# Side-chain replacements in a minibinder against Cmr5

The target is the CRISPR type III-B/RAMP module-associated protein Cmr5, from Euryarchaeota.

Target sequence: MDKKGAVSAYQYGERAKSELIIASQLITVLSGLKDAERTGGRKIVLQCLESVRIELQFALRATNNSEFQKSIDNLNHAISLVESSDFDQSVKSIGSAITHATTVAMLAWQELEKHEFV

Starting binder sequence: GPLTPDEKEALRLISDLVRRAWQRAEEEGTDQALQFALRADLFAAALTKGVLAGRLTAKQIRIGISLFRAR

All structures and binding effects described here are predicted by computation, and none has been measured.

## Step 1: Ala46→Leu

Q: Ala46, in the binder's second helix, rests against target Cys48 and makes a backbone hydrogen bond to target Gln47. What does leucine do here?

A: It is predicted to weaken binding greatly. The variant has no reliable bound structure, possibly because leucine overfills a tight space. The starting binder remains the best design so far.

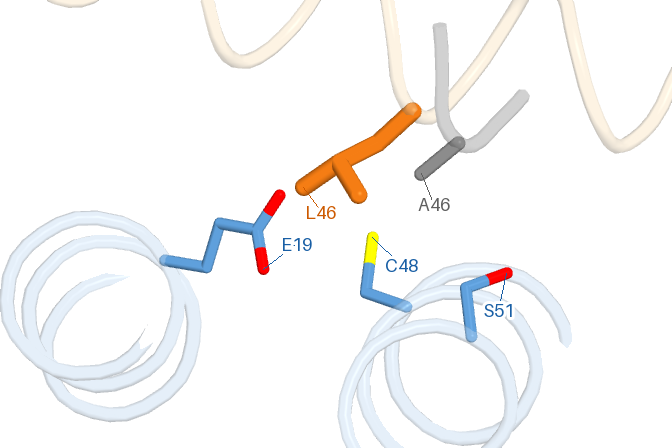
Ala46→Leu, with the old side chain in gray, the new one in orange, and target Glu19, Cys48 and Ser51 in blue. Only one of the repeated predictions is pictured each time, with dashes for its possible hydrogen bonds; a bond that most other predictions lack is treated as absent in the text.

## Step 2: Leu67→Ile

Q: In the binder's third helix, Leu67 touches target Val29, Leu33 and Gly41. How does its isomer isoleucine compare?

A: Predicted binding is far weaker, and the binder's placement becomes uncertain. Isoleucine is similarly hydrophobic but branches next to the backbone, so shape is the likely problem. Leu67 stays.

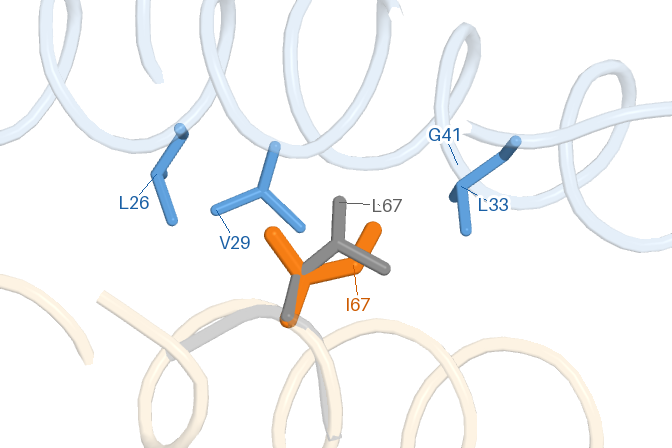
Leu67→Ile beside target Leu26, Val29, Leu33 and Gly41.

## Step 3: Ala70→Val

Q: Binder Ala70, late in the third helix, meets target Val29. What happens with valine?

A: The replacement is predicted to weaken binding and is dropped. No dependable contacts emerge, though a branched side chain may crowd a spot where a methyl group fits.

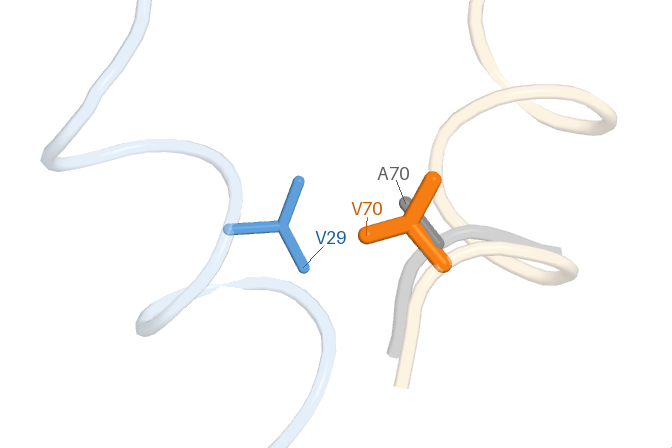
Ala70→Val next to target Val29.

## Step 4: Gly64→Asp

Q: Gly64, in the binder's third helix, just grazes target Ile44. How does aspartate fare?

A: A large weakening of binding is predicted, with no clear arrangement of the complex. Having no side chain may let glycine bring the helix close to the target, and it is kept.

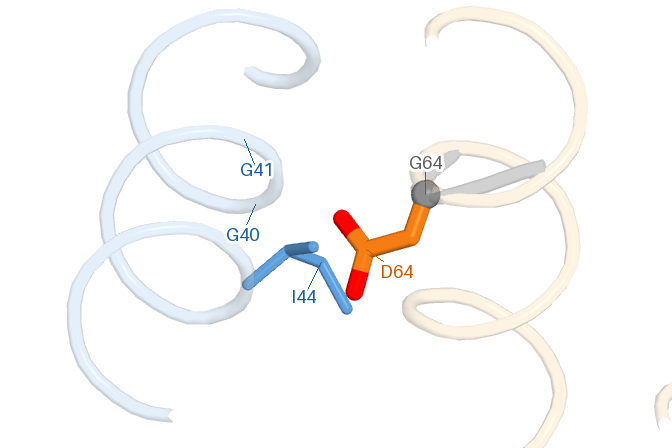
Gly64→Asp overlaid on the earlier design's pose, with target Gly40, Gly41 and Ile44.

## Step 5: Leu56→Phe

Q: From a binder loop, Leu56 lies against target Lys43, Ile44 and Gln47. What is the effect of phenylalanine?

A: It is predicted to weaken binding sharply, so Leu56 remains. The new contacts are uncertain, but a broad, rigid ring may not fit where leucine does.

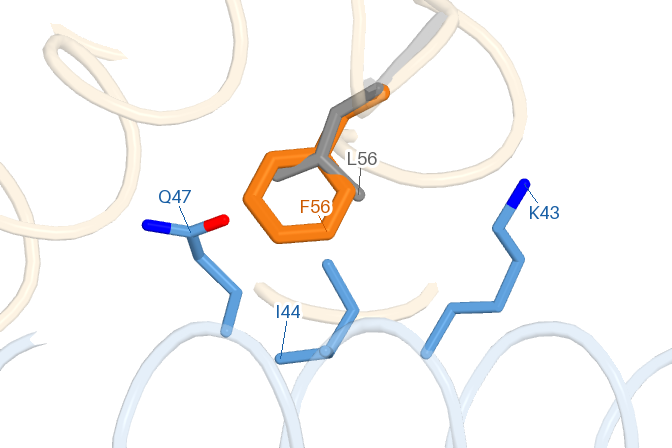
Leu56→Phe superimposed on the earlier pose, near target Lys43, Ile44 and Gln47.

## Step 6: Gln60→Ser

Q: Gln60, in the binder's third helix, leans on target Lys43. What if it becomes serine?

A: Binding is predicted to be much weaker, and the binder cannot be placed reliably. Serine is also polar but may be too short to fill the same space. Gln60 is retained.

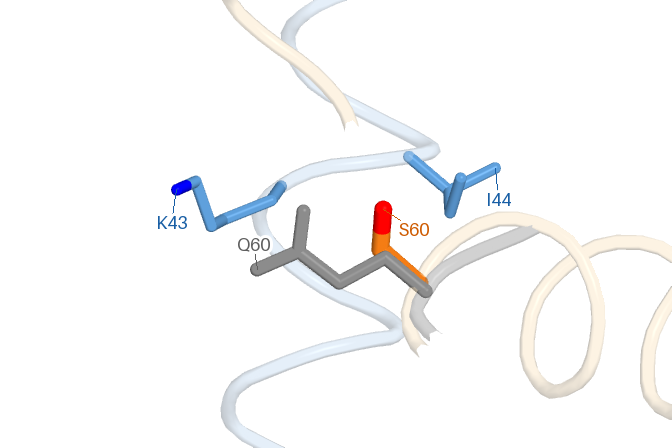
Gln60→Ser laid onto the earlier pose, with target Lys43 and Ile44.

## Step 7: Gly50→Asp

Q: Binder Gly50, in the second helix, makes only glancing contact with target Gln47. What does aspartate change?

A: It is predicted to weaken binding severely and is set aside. The bound geometry is unresolved, though there may be little room for a side chain here.

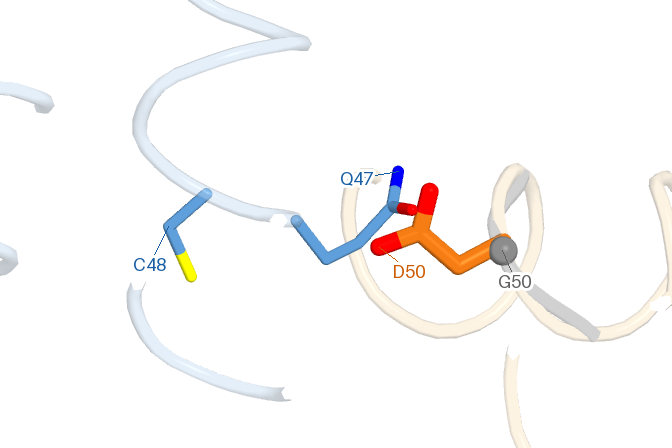
Gly50→Asp overlaid on the earlier pose, beside target Gln47 and Cys48.

## Step 8: Phe43→Gly

Q: Phe43, in the binder's second helix, sits among target Leu26, Ile44 and Cys48. How does the design respond to glycine?

A: Predicted binding weakens greatly, and no trustworthy complex results. Removing the ring probably leaves a hydrophobic gap, and glycine may also loosen the helix. Phe43 stays.

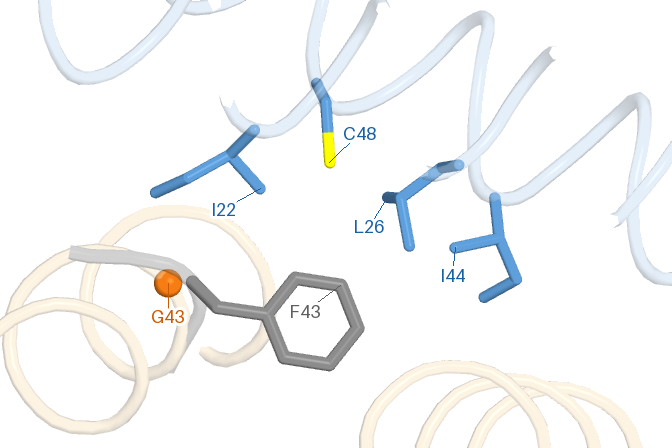
Phe43→Gly on the earlier pose, with target Ile22, Leu26, Ile44 and Cys48.

## Step 9: Lys49→Tyr

Q: Lys49, in the binder's second helix, forms a salt bridge with target Glu55. What follows from tyrosine?

A: Much weaker binding is predicted, with the binder's position left in doubt. A neutral ring cannot supply lysine's positive charge, so the lost ion pair is a plausible cause. Lys49 is kept.

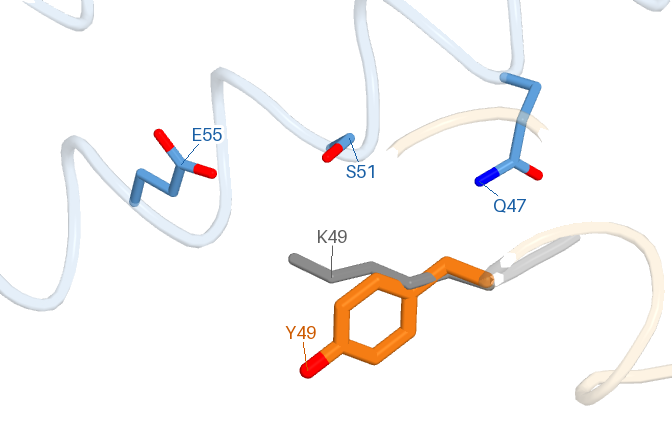
Lys49→Tyr superimposed on the earlier pose, near target Gln47, Ser51 and Glu55.

## Step 10: Leu38→Gln

Q: Binder Leu38 lies in the second helix and has no lasting contact with the target. What does glutamine do here?

A: It is predicted to strengthen binding, and this variant becomes the best design so far. Gln38 has no lasting target contact either, so contacts do not explain the gain. A polar side chain may suit the position if it faces solvent. Gln38 is carried forward.

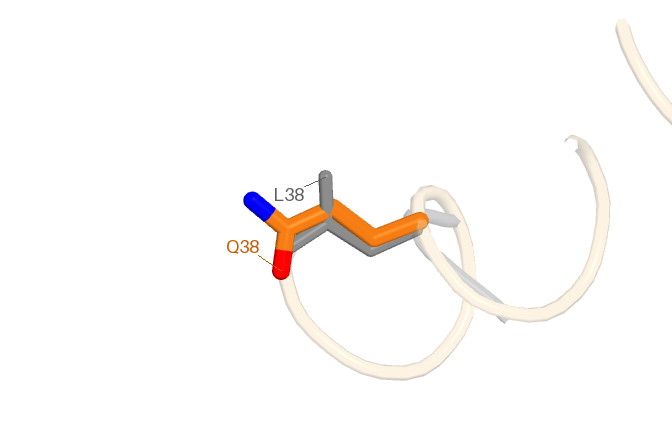
Leu38→Gln, with no target residue near enough to be drawn.

## Step 11: Phe43→Tyr

Q: The ring of binder Phe43 contacts target Leu26, Ile44 and Cys48. With Gln38 in place, what happens when tyrosine adds a hydroxyl to that ring?

A: The replacement is predicted to weaken binding greatly and is discarded. Its contacts cannot be assigned, but the hydroxyl may crowd this nonpolar patch or be buried without a hydrogen-bond partner.

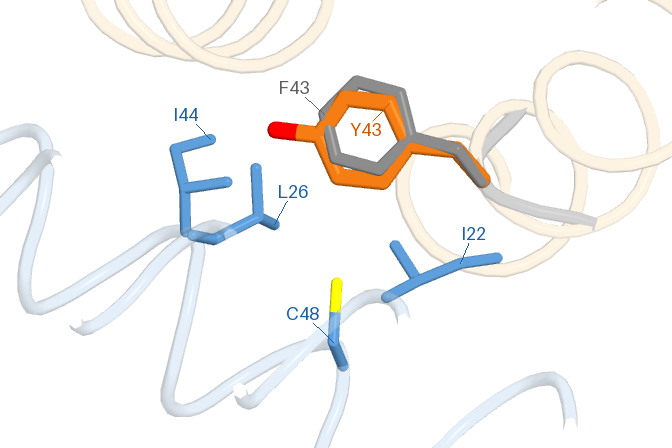
Phe43→Tyr laid onto the earlier pose, among target Ile22, Leu26, Ile44 and Cys48.

## Step 12: Gly50→Thr

Q: Gly50 of the binder's second helix brushes target Gln47. How does uncharged threonine fare?

A: Predicted binding is far weaker, with no well-defined complex, and Gly50 remains. Since aspartate and threonine both do poorly, bulk seems a better explanation than charge alone.

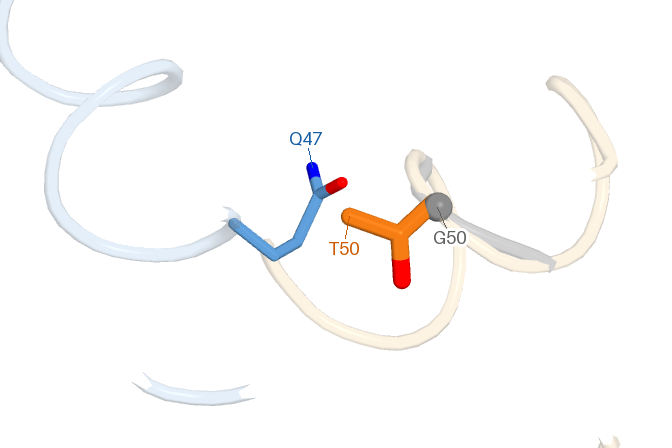
Gly50→Thr overlaid on the earlier pose, next to target Gln47.

## Step 13: Arg71→Glu

Q: Arg71, at the binder's C-terminus, lies along target Gln25 and hydrogen-bonds to it. What does reversing its charge with glutamate do?

A: This is predicted to weaken binding sharply, so Arg71 stays. The modelled placement is unreliable. Glutamate is shorter and its carboxylate cannot donate a hydrogen bond, which may cost the link to target Gln25.

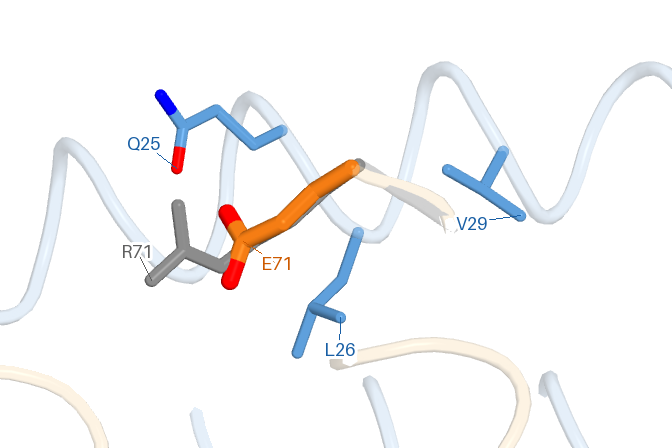
Arg71→Glu near target Gln25, Leu26 and Val29.

## Step 14: Gly64→Lys

Q: Binder Gly64, in the third helix, is just within reach of target Ile44. What about lysine?

A: A large loss of binding is predicted, and the complex is poorly defined. Side chains of either charge are disfavored here, which suggests a lack of space. Gly64 is retained.

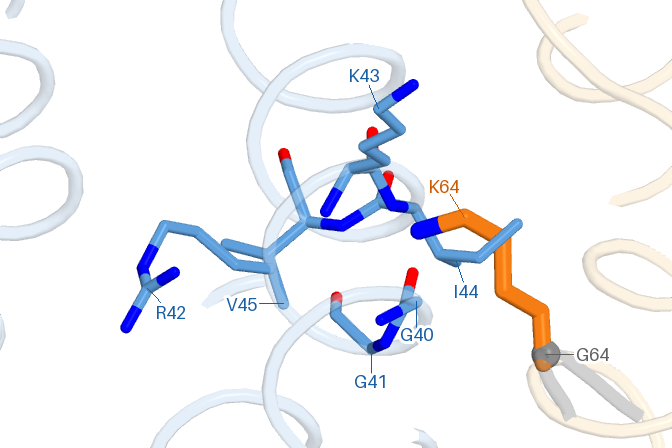
Gly64→Lys on the earlier pose, alongside target Gly40 through Val45.

## Step 15: Leu67→Tyr

Q: Binder Leu67 reaches from the third helix to target Val29, Leu33 and Gly41. How does tyrosine compare?

A: Tyrosine is predicted to weaken binding severely and is not kept. No convincing bound arrangement appears. A rigid ring with a polar tip probably fits badly between these nonpolar residues.

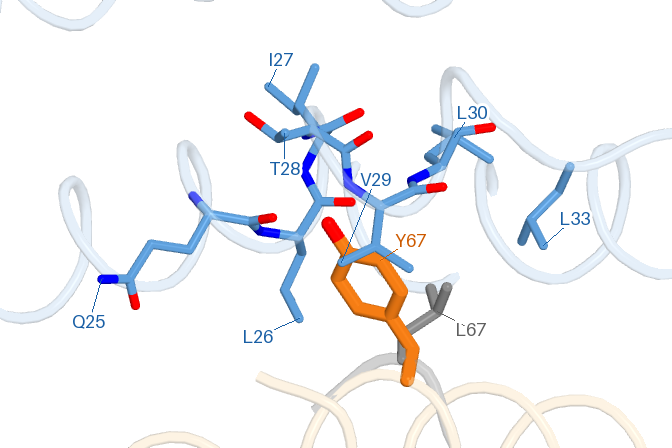
Leu67→Tyr superimposed on the earlier pose, with target residues including Leu26, Val29, Leu30 and Leu33.

## Step 16: Arg55→Thr

Q: Arg55, in a binder loop, hydrogen-bonds to target Gln47. What is the effect of threonine?

A: Binding is predicted to weaken greatly, and Arg55 stays. Thr55 makes a backbone hydrogen bond to target Lys43 instead, while binder Leu42 gains contact with target Ser18. These apparently do not make up for losing arginine's reach, charge or bond to target Gln47.

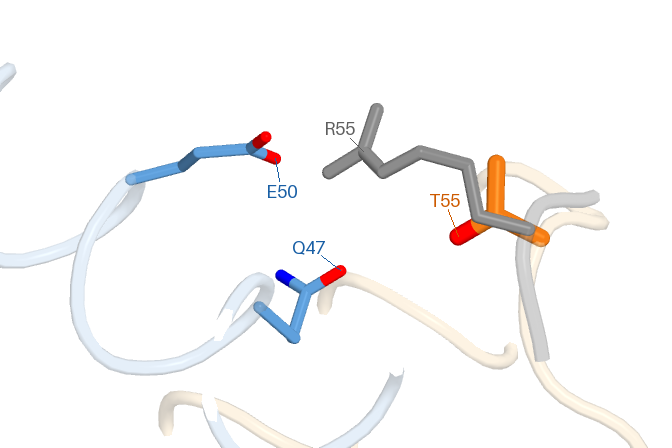
Arg55→Thr beside target Gln47 and Glu50.

## Step 17: Ala46→Ser

Q: Binder Ala46, in the second helix, touches target Cys48 and has a backbone hydrogen bond with target Gln47. What happens with serine?

A: Far weaker binding is predicted, without a dependable structure, so Ala46 remains. Even a hydroxyl may be costly to bury here. Together with the leucine result, this suggests a site for a small, nonpolar side chain.

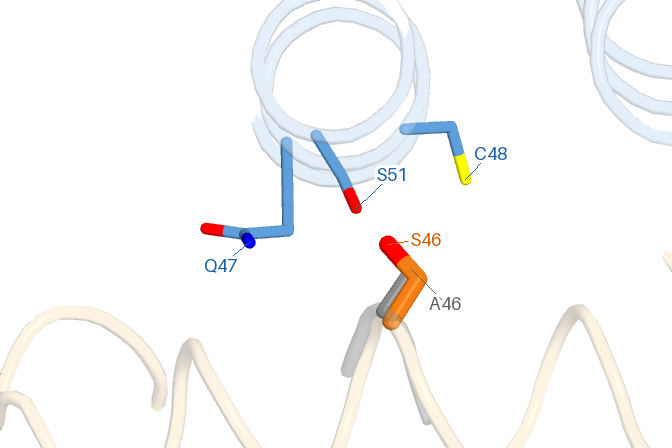
Ala46→Ser with target Gln47, Cys48 and Ser51.

## Step 18: Arg71→Trp

Q: The binder's terminal Arg71 both touches and hydrogen-bonds to target Gln25. What does tryptophan change?

A: It is predicted to weaken binding, though less than glutamate, and is dropped. Trp71 spreads over target Ile21, Ile22 and Gln25, but the hydrogen bond is gone and binder Leu56 loses contact with target Lys43. The added nonpolar contact may only partly repay those losses.

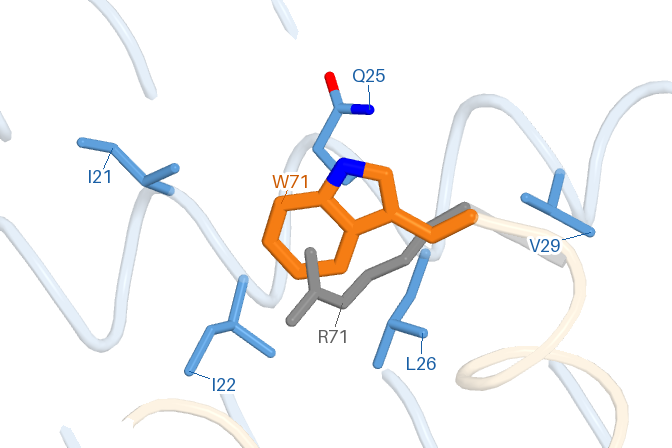
Arg71→Trp near target Ile21, Ile22, Gln25, Leu26 and Val29.

## Step 19: Leu67→Met

Q: Leu67, in the binder's third helix, sits against target Val29, Leu33 and Gly41. How does methionine fare?

A: Methionine is predicted to strengthen binding greatly, making this the best design so far. Met67 keeps leucine's partners and also reaches target Leu26 and Leu30. Its flexible, unbranched chain probably follows this hydrophobic groove in a way that isoleucine and tyrosine cannot. Binder Leu42 also gains contact with target Ser18, but Arg55→Thr shows that this contact alone does not ensure a gain.

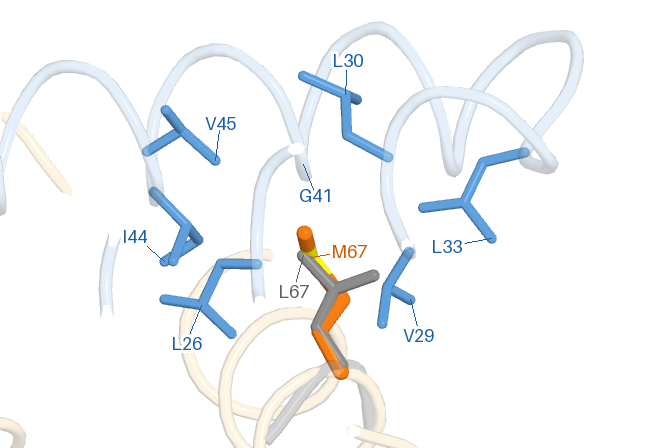
Leu67→Met among target Leu26, Val29, Leu30, Leu33, Gly41, Ile44 and Val45.

## The design with Leu38→Gln/Leu67→Met

The best design overall carries Leu38→Gln/Leu67→Met. It is predicted to bind far more strongly than the starting binder, and its interface is modelled with confidence.

Final binder sequence: GPLTPDEKEALRLISDLVRRAWQRAEEEGTDQALQFAQRADLFAAALTKGVLAGRLTAKQIRIGISMFRAR

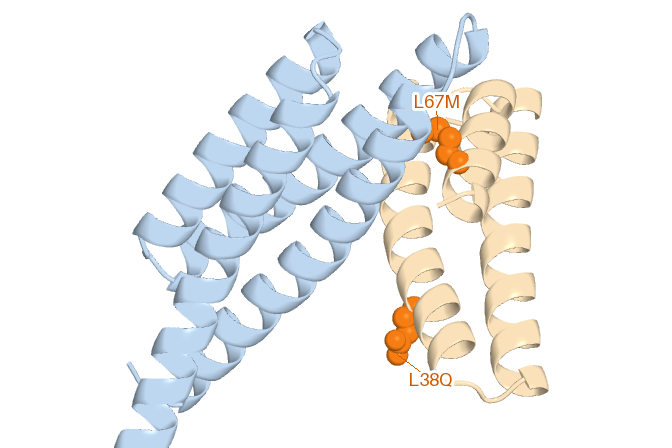
The whole final complex, with the target in pale blue, the binder in pale orange, and binder Gln38 and Met67 as orange spheres.

## What Cmr5 wants from a binder

The predictions favor a closely fitted hydrophobic center, supplied by the binder's second and third helices. Binder Phe43 covers target Leu26, Ile44 and Cys48, and is preferred to glycine or tyrosine. Position 67 favors long, flexible methionine over leucine, and both over isoleucine or tyrosine. Binder Leu56, against target Lys43, Ile44 and Gln47, is preferred to phenylalanine. Binder Arg39, Leu42, Leu47, Ile63 and Phe68 also touch the target, but no step varies them.

Around that center, the predictions favor long polar side chains: binder Lys49 for target Glu55 and Ser51, and binder Arg71 for target Gln25. Shortening binder Arg55 or Gln60 is also disfavored, although their starting contacts do not appear in the final model. Glutamine is preferred to leucine at binder position 38, for reasons the contacts do not reveal.

The predictions argue against enlarging binder Ala46, Gly50, Gly64 or Ala70, where the proteins probably approach closely. They also argue against placing hydroxyls in the hydrophobic center, or trading the charged side chains at binder positions 49 and 71 for aromatic rings.